Mutations in an antibody Fv designed against PH1060

The target was the DNA-binding protein PH1060 from Pyrococcus horikoshii.

Target sequence: MREMAEDIEEIRRRKLMELQRKYLEQQKAQEEAERQQALIEAQIQAILRKILTPEARERLARVKLVRPELARQVELILVQLYQAGQITERIDDAKLKRILAQIEAKTRREFRIKW

Starting Fv, numbered sequentially along each chain: VH: EVQLVESGGGLVQPGGSLRLSCAASGFTFSDDWMNWVRQAPGKGLEWVGEIKNKPNSYTTHYAESVKGRFTISRDDSKNSLYLQMNSLKTEDTAVYYCARLPVYQVLGYAAPHPVDPWGQGTTVTVSS VL: DIVMTQTPLSLSVTPGQPASISCKSSQSFSPIQALLYLNWVLQKPGQSPQRLIYELSKRYSGVPDRFSGSGSGTDFTLKISRVEAEDVGVYYCMQSKGPPTFGQGTKLEIK

Predicted complex (target, then binder):
Amino acid sequence: MREMAEDIEEIRRRKLMELQRKYLEQQKAQEEAERQQALIEAQIQAILRKILTPEARERLARVKLVRPELARQVELILVQLYQAGQITERIDDAKLKRILAQIEAKTRREFRIKW
Amino acid sequence: EVQLVESGGGLVQPGGSLRLSCAASGFTFSDDWMNWVRQAPGKGLEWVGEIKNKPNSYTTHYAESVKGRFTISRDDSKNSLYLQMNSLKTEDTAVYYCARLPVYQVLGYAAPHPVDPWGQGTTVTVSS
Amino acid sequence: DIVMTQTPLSLSVTPGQPASISCKSSQSFSPIQALLYLNWVLQKPGQSPQRLIYELSKRYSGVPDRFSGSGSGTDFTLKISRVEAEDVGVYYCMQSKGPPTFGQGTKLEIK
Repeated sequence: MREMAEDIEEIRRRKLMELQRKYLEQQKAQEEAERQQALIEAQIQAILRKILTPEARERLARVKLVRPELARQVELILVQLYQAGQITERIDDAKLKRILAQIEAKTRREFRIKW
Repeated sequence: EVQLVESGGGLVQPGGSLRLSCAASGFTFSDDWMNWVRQAPGKGLEWVGEIKNKPNSYTTHYAESVKGRFTISRDDSKNSLYLQMNSLKTEDTAVYYCARLPVYQVLGYAAPHPVDPWGQGTTVTVSS
Repeated sequence: DIVMTQTPLSLSVTPGQPASISCKSSQSFSPIQALLYLNWVLQKPGQSPQRLIYELSKRYSGVPDRFSGSGSGTDFTLKISRVEAEDVGVYYCMQSKGPPTFGQGTKLEIK
């Protein structure tokens, strides 16, 4: 009776500790993923501040509010160009407008055919 | 919809030549860099080479295993990609795929867009 | 060239259980480089390769949310939270920082 009751309580206690450990591991993993994502985003924005004029940054911010996927495509393209050393002078508002228009047109051709 | 259709595979003897073709549709082919990828029977995926677009002077790059024997070319007016394979070896036996991988041009526009569906591939068999 | 090394090369999983596939690169990727250049591809039995994950962790359209990608530096992971029968196939990591290269593949099977 006592030995059987102790075995049941030991199994129950071990199960509870295992569940608690798994919960803590999931929480730590989520926090680390969020931290890594924030670091990446901060680096992207730091690059954009370096390569875009203030007016171009304002335009991209407005586009991001209305067309977040288009804005993201443009952000990643600009980061790729920066990483490749292809940005020789700051991108002004007029040049950003042309870039947005060309990427939007390419995206529209490929997505609108599907829709 | 985006489609890539490979053709031109077949049976050849070692030392022979073969020319593969890839017909592209559903996107502006001339904007994008294109790739060849192969898969030997029972093996993994191996990148063969790439060709860039016109703003990047159609520059090509090859895997070391095929350099000097294979030549990638494209015809933007026909939406077509080609792989000329010379001095074929038994090790070149594989299914060959053309691909628009998410690796893009650094001059003009680069778009990080979803990679296309792969085609069915075309089979090249090199044996005596 | 950047070498991508996958472990394990073969994985047998009971349906409903999680699976984890590791990919290790011969060069370190900064957080931005991993975001830009780290991808996963799935090849189901008898089919051509298909797109799975791009930009390190972003799922292609039609990919179930049980798939997740992560990693930094030289260590990258694809996780499947609850494996289903349709998930069988060979999973490849791929980098596009330099000339594209693939891992050796990890064959996922159902017990």

All structures and binding outcomes described here were predicted computationally, and none was measured.

The first candidate carried Y109H in heavy CDR3, where the tyrosine only grazed target I103. This mutation left predicted binding where it was. The histidine lay against target L81 and Q86 and hydrogen-bonded to Q86, but these contacts brought no evident advantage, and the starting design remained the template.

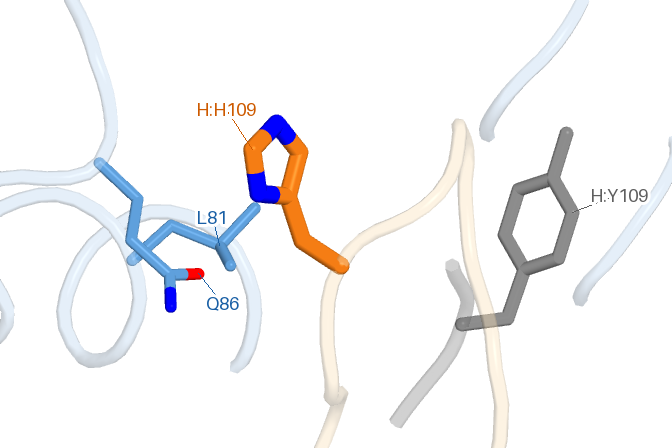
Heavy Y109H near target L81 and Q86, with the earlier binder superimposed on the new pose, the old side chain gray, the new one orange and target residues blue. Dashes in these pictures mark polar contacts in a single prediction; the discussion ignores those that don't recur across predictions.

The second candidate was heavy Y109H/P112K, which also replaced a CDR3 proline resting on target L76 and I77. This binder was predicted to stick far better than the template. Heavy H109 touched target Q86, and new backbone hydrogen bonds joined heavy K112, V103 and Q105 to target Q80, K106 and Q102, respectively. Since Y109H alone had been neutral, adding P112K appeared decisive, perhaps in part because it freed the loop backbone to settle differently. Both mutations entered the template.

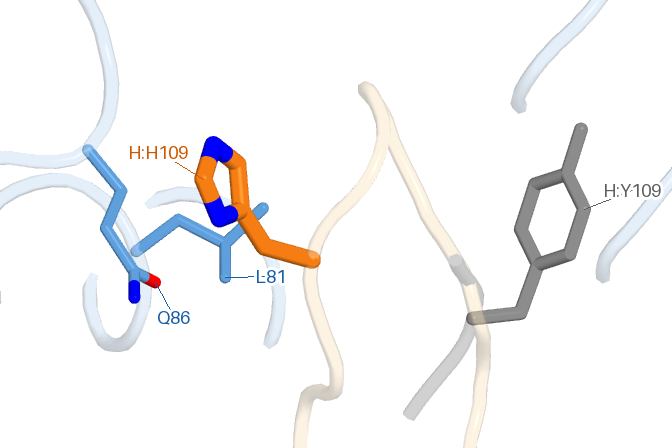
Heavy Y109H near target L81 and Q86, with the earlier binder superimposed on the new pose.

Light I32W enlarged a CDR1 residue that contacted target Q43, I44, V79 and Q83. By the model's reckoning, the variant was a much weaker binder than the template. Tryptophan kept those neighbors and reached target I40 and I47, while light P31 lost target I40. The bulky ring may have displaced the loop despite touching more of the target.

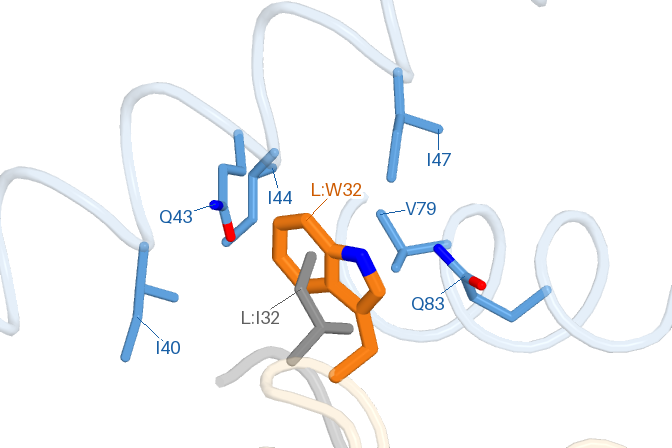
Light I32W with target I40, Q43, I44, I47, V79 and Q83.

Light I32L exchanged the same isoleucine for its isomer. In the prediction, this variant looked like a worse binder than the template, though with some doubt. Leucine retained target I44, V79 and Q83 but lost Q43, suggesting that branching mattered here even at constant size.

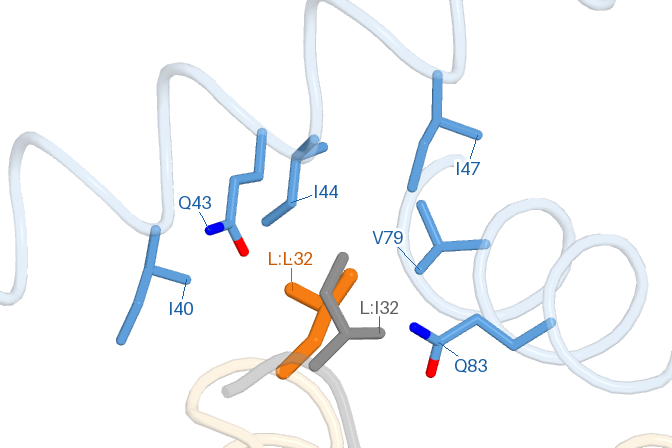
Light I32L with target I40, Q43, I44, I47, V79 and Q83.

Light P31Y/L36S altered CDR1 at a proline lying on target I40 and a leucine lying on target L76 and Q80. Placed in the template, the pair shifted predicted binding very unfavorably. The binder could no longer be positioned reliably, so no new contacts could be assigned, and neither mutation could be singled out as the cause.

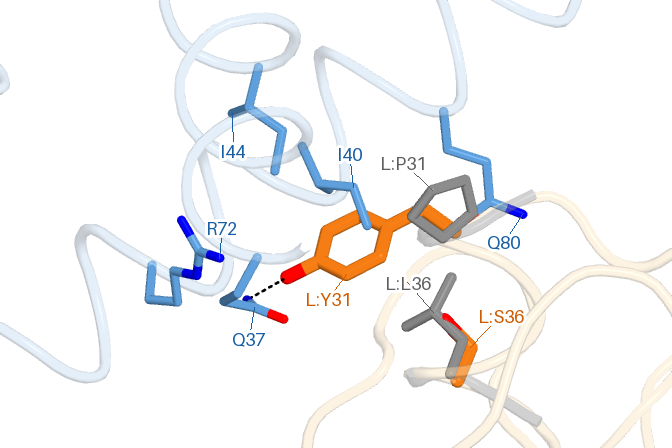
Light P31Y/L36S with target Q37, I40, I44, R72 and Q80, the earlier binder overlaid on the new pose.

The next candidate, light L36N, changed only the leucine on target L76 and Q80. The binder bearing it was expected to stick far worse than the template. Its placement was again uncertain. Asparagine is close to leucine in size but polar, so the site probably depended on nonpolar packing, which serine would also have removed.

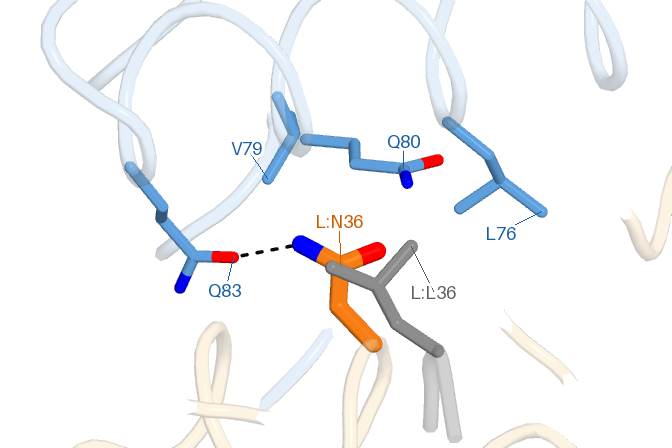
Light L36N with target L76, V79, Q80 and Q83.

Heavy Y104I/V106H returned to CDR3. The tyrosine had hydrogen-bonded to target Q73 and pressed against target I77, I103 and K106, while the valine sat among target I77, L81 and I99. The model rated this variant a far weaker binder than the template. No dependable arrangement of the complex emerged. Loss of the aromatic ring, a polar histidine in a hydrophobic patch, or both could have been responsible.

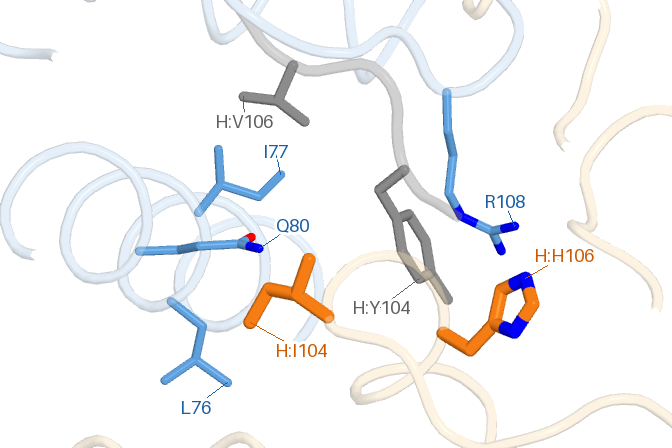
Heavy Y104I/V106H with target L76, I77, Q80 and R108, the earlier binder overlaid on the new pose.

Heavy G26H/D31W replaced a CDR1 glycine at the fringe of target R109 and E110 and an aspartate that formed salt bridges with target K106 and R109. As modelled, the variant looked like a worse binder than the template. The histidine found no consistent partner, and the tryptophan lay on target A105 and K106. The aspartate's salt bridges disappeared, as did that between heavy R100 and target E110. Lost charge pairing was a plausible cause, although the mutations were not tested separately.

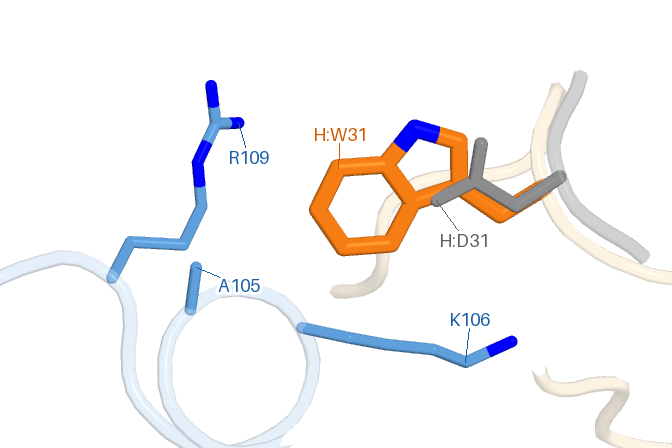
Heavy D31W with target A105, K106 and R109.

Heavy K112N replaced the lysine that made a backbone hydrogen bond to target Q80. Introduced into the template, it shifted computed binding unfavorably. The hydrogen bond persisted, but light L36 lost target L76 and light Y37 lost target Q80. The absence of proline therefore seemed not to be the whole benefit of lysine, whose length or charge may have helped seat the neighboring light chain.

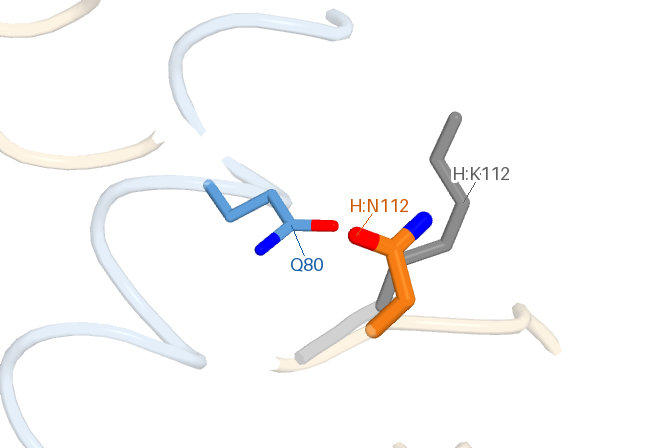
Heavy K112N with target Q80.

Heavy V106I/H109Y lengthened the valine on target I77, L81 and I99 and restored tyrosine in place of the histidine on target Q86. This binder was predicted to stick about as well as the template. Isoleucine added target Q102, and tyrosine added target L81 and A84, but the hydrogen bonds from heavy V103 and Y104 to target K106 and Q73 were lost. Gains and losses may have cancelled, and the template was kept.

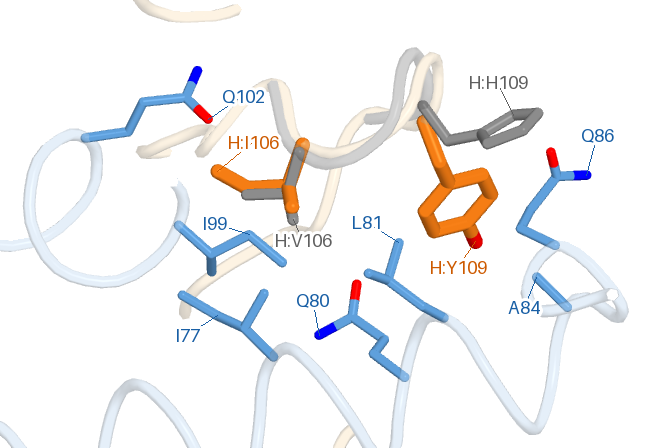
Heavy V106I/H109Y with target I77, Q80, L81, A84, Q86, I99 and Q102.

Light L35F put a ring in place of a CDR1 leucine touching target I40. By the model's estimate, the variant was about as good a binder as the template, and it was not adopted. Phenylalanine spread across target I40, I44 and L76, while light P31 lost target I40 and light I32 lost target V79. The ring apparently gained contact at its neighbors' expense.

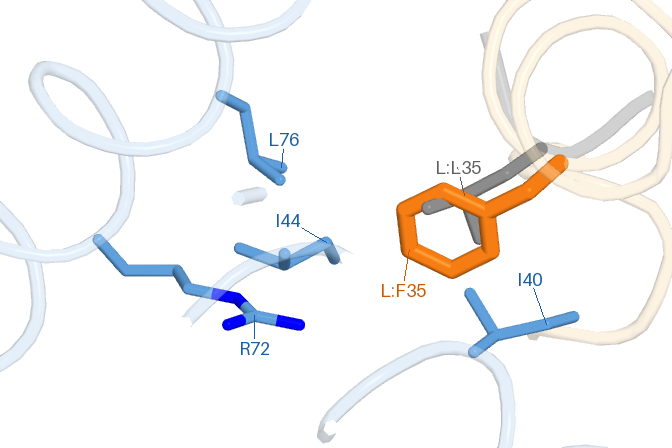
Light L35F with target I40, I44, R72 and L76.

Light I32M substituted a flexible, unbranched side chain for the isoleucine among target Q43, I44, V79 and Q83. The modelled variant looked like a poorer binder than the template. Like tryptophan, methionine extended to target I40 and I47, and light P31 again lost target I40. Together, the substitutions here suggested a preference for the compact, beta-branched shape of isoleucine.

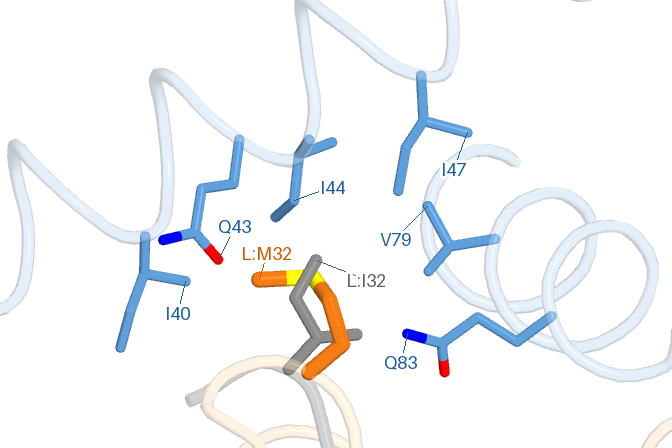
Light I32M with target I40, Q43, I44, I47, V79 and Q83.

Heavy H113R replaced a CDR3 histidine in marginal contact with target Q73. When placed in the template, it shifted predicted binding favorably. Arginine leaned on target I77, although heavy V103 lost its backbone hydrogen bond to target K106. The longer side chain probably reached helical surface that histidine could not, and this candidate became the template.

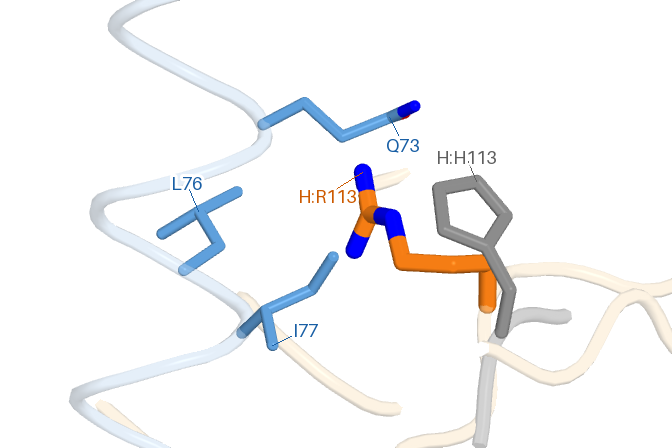
Heavy H113R with target Q73, L76 and I77.

Heavy Q105L changed a CDR3 glutamine linked to target Q102 by a backbone hydrogen bond. The resulting binder was expected to stick about as well as the template. Leucine preserved the bond, consistent with an interaction that made little demand on the side chain. The mutation was not carried forward.

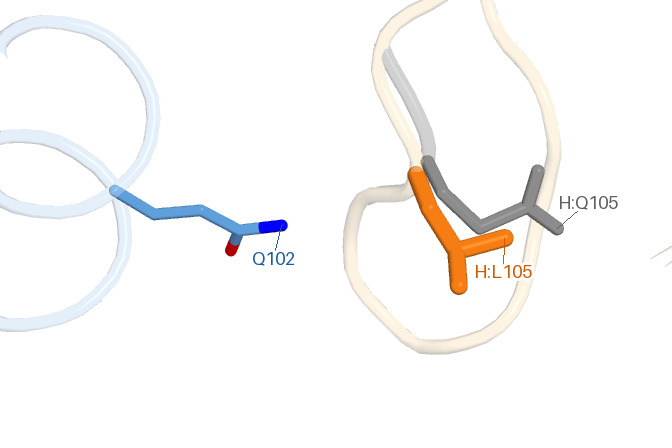
Heavy Q105L with target Q102.

Heavy Y104Q removed the tyrosine that now hydrogen-bonded to target Q73 and T107 and lay against target Q73, I77, I103 and K106. By the model's reckoning, this was a far weaker binder than the template. Its position on the target was unresolved. Glutamine can form hydrogen bonds but lacks a broad ring, and the earlier variant with isoleucine here had fared similarly, so the site likely relied on aromatic packing, perhaps together with the hydroxyl.

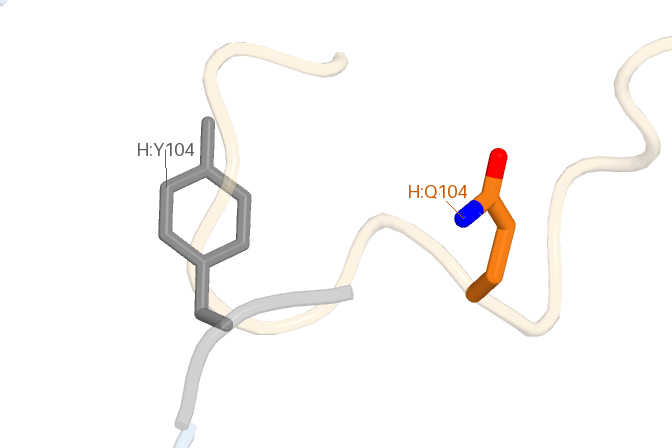
Heavy Y104Q, with the earlier binder overlaid on the new pose and no target residue near enough to draw.

Heavy H109Y reverted only the histidine on target Q86. In the prediction, it looked like neither a better nor a worse binder than the template. Tyrosine also rested on target Q86, supporting the inference that either ring served here. The template kept its histidine.

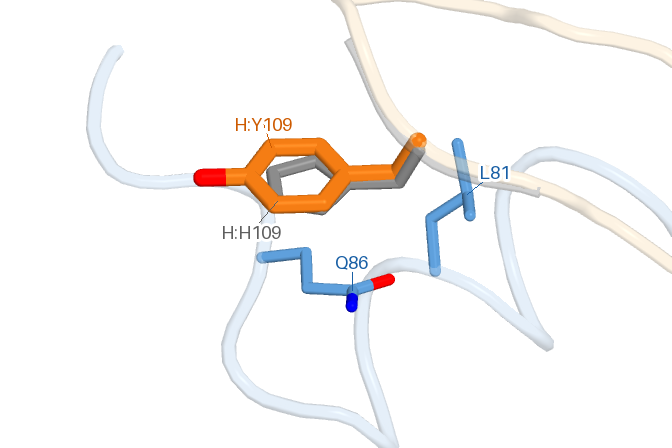
Heavy H109Y with target L81 and Q86.

Light P100L changed a CDR3 proline that had no persistent contact with the target. Added to the template, it moved computed binding in a favorable direction. Leucine made no persistent contact either, so the contacts did not explain the gain, though an indirect effect on loop shape or chain pairing was possible. The mutation joined the template.

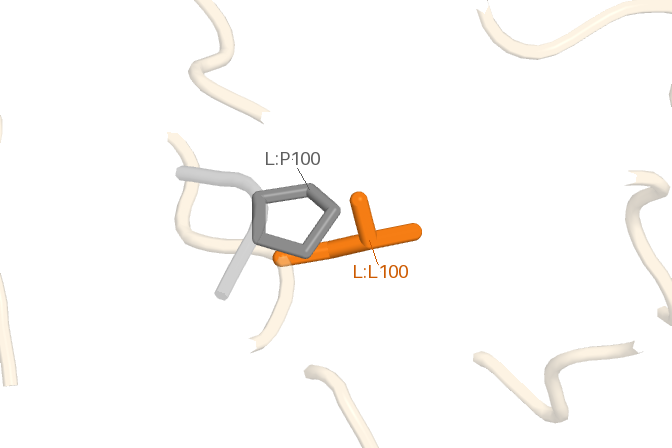
Light P100L, with no target residue near enough to draw.

Heavy V106I added a methylene to the valine, which by now contacted target I77, L81, I99 and I103. The binder bearing it was predicted to stick about as well as the template. Isoleucine kept these partners and added target Q102, while light I32 lost target I44 and light K58 lost its salt bridge to target E69. The patch seemed to tolerate the extra bulk without rewarding it, and valine was retained.

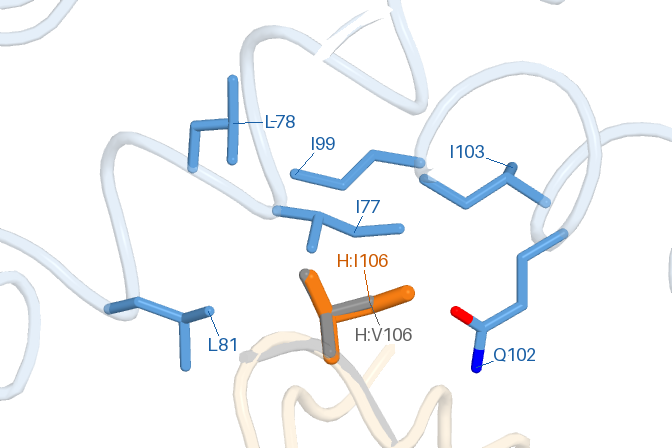
Heavy V106I with target I77, L78, L81, I99, Q102 and I103.

The best design overall combined heavy Y109H/P112K/H113R with light P100L. It was predicted to bind far better than the starting Fv, through a confidently modelled interface.

Final sequence: VH: EVQLVESGGGLVQPGGSLRLSCAASGFTFSDDWMNWVRQAPGKGLEWVGEIKNKPNSYTTHYAESVKGRFTISRDDSKNSLYLQMNSLKTEDTAVYYCARLPVYQVLGHAAKRPVDPWGQGTTVTVSS VL: DIVMTQTPLSLSVTPGQPASISCKSSQSFSPIQALLYLNWVLQKPGQSPQRLIYELSKRYSGVPDRFSGSGSGTDFTLKISRVEAEDVGVYYCMQSKGPLTFGQGTKLEIK

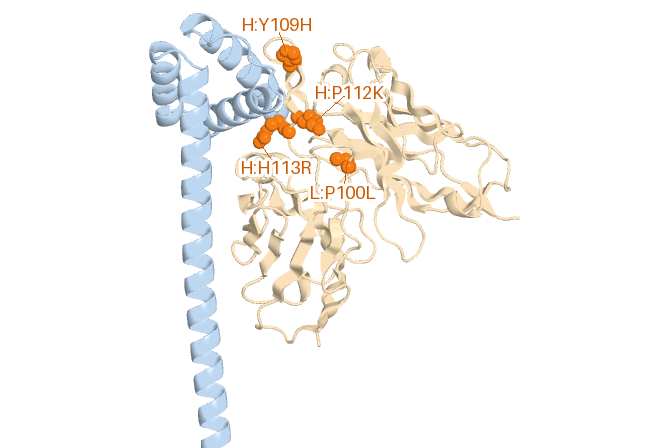
The whole final complex, with the target pale blue, the binder pale orange and the side chains that differ from the start shown as orange spheres.

The predictions favored a heavy CDR3 laid along the hydrophobic helical surface around target I77, L81, I99 and I103. They favored tyrosine at heavy 104, valine or isoleucine at heavy 106, and lysine over proline or asparagine at heavy 112, with a backbone hydrogen bond to target Q80. Arginine was preferred at heavy 113, where in the final complex it hydrogen-bonded to target Q73 and touched target L76. Heavy D31 and D32 supplied acidic partners for the basic patch at target K106 and R109, and heavy R100 paired with target E110.

On the light chain, the predictions favored isoleucine at 32 between target I44 and V79, leucine at 36 against target L76 and Q80, and, for unclear reasons, leucine at 100. Heavy 105, heavy 109 and light 35 tolerated the alternatives tried. The predictions argued against removing the ring at heavy 104, making light 36 polar, enlarging light 32 and, less certainly, giving up the charge at heavy 31. Side chains that fitted without disturbing their neighbors were favored over those that merely touched more of the target.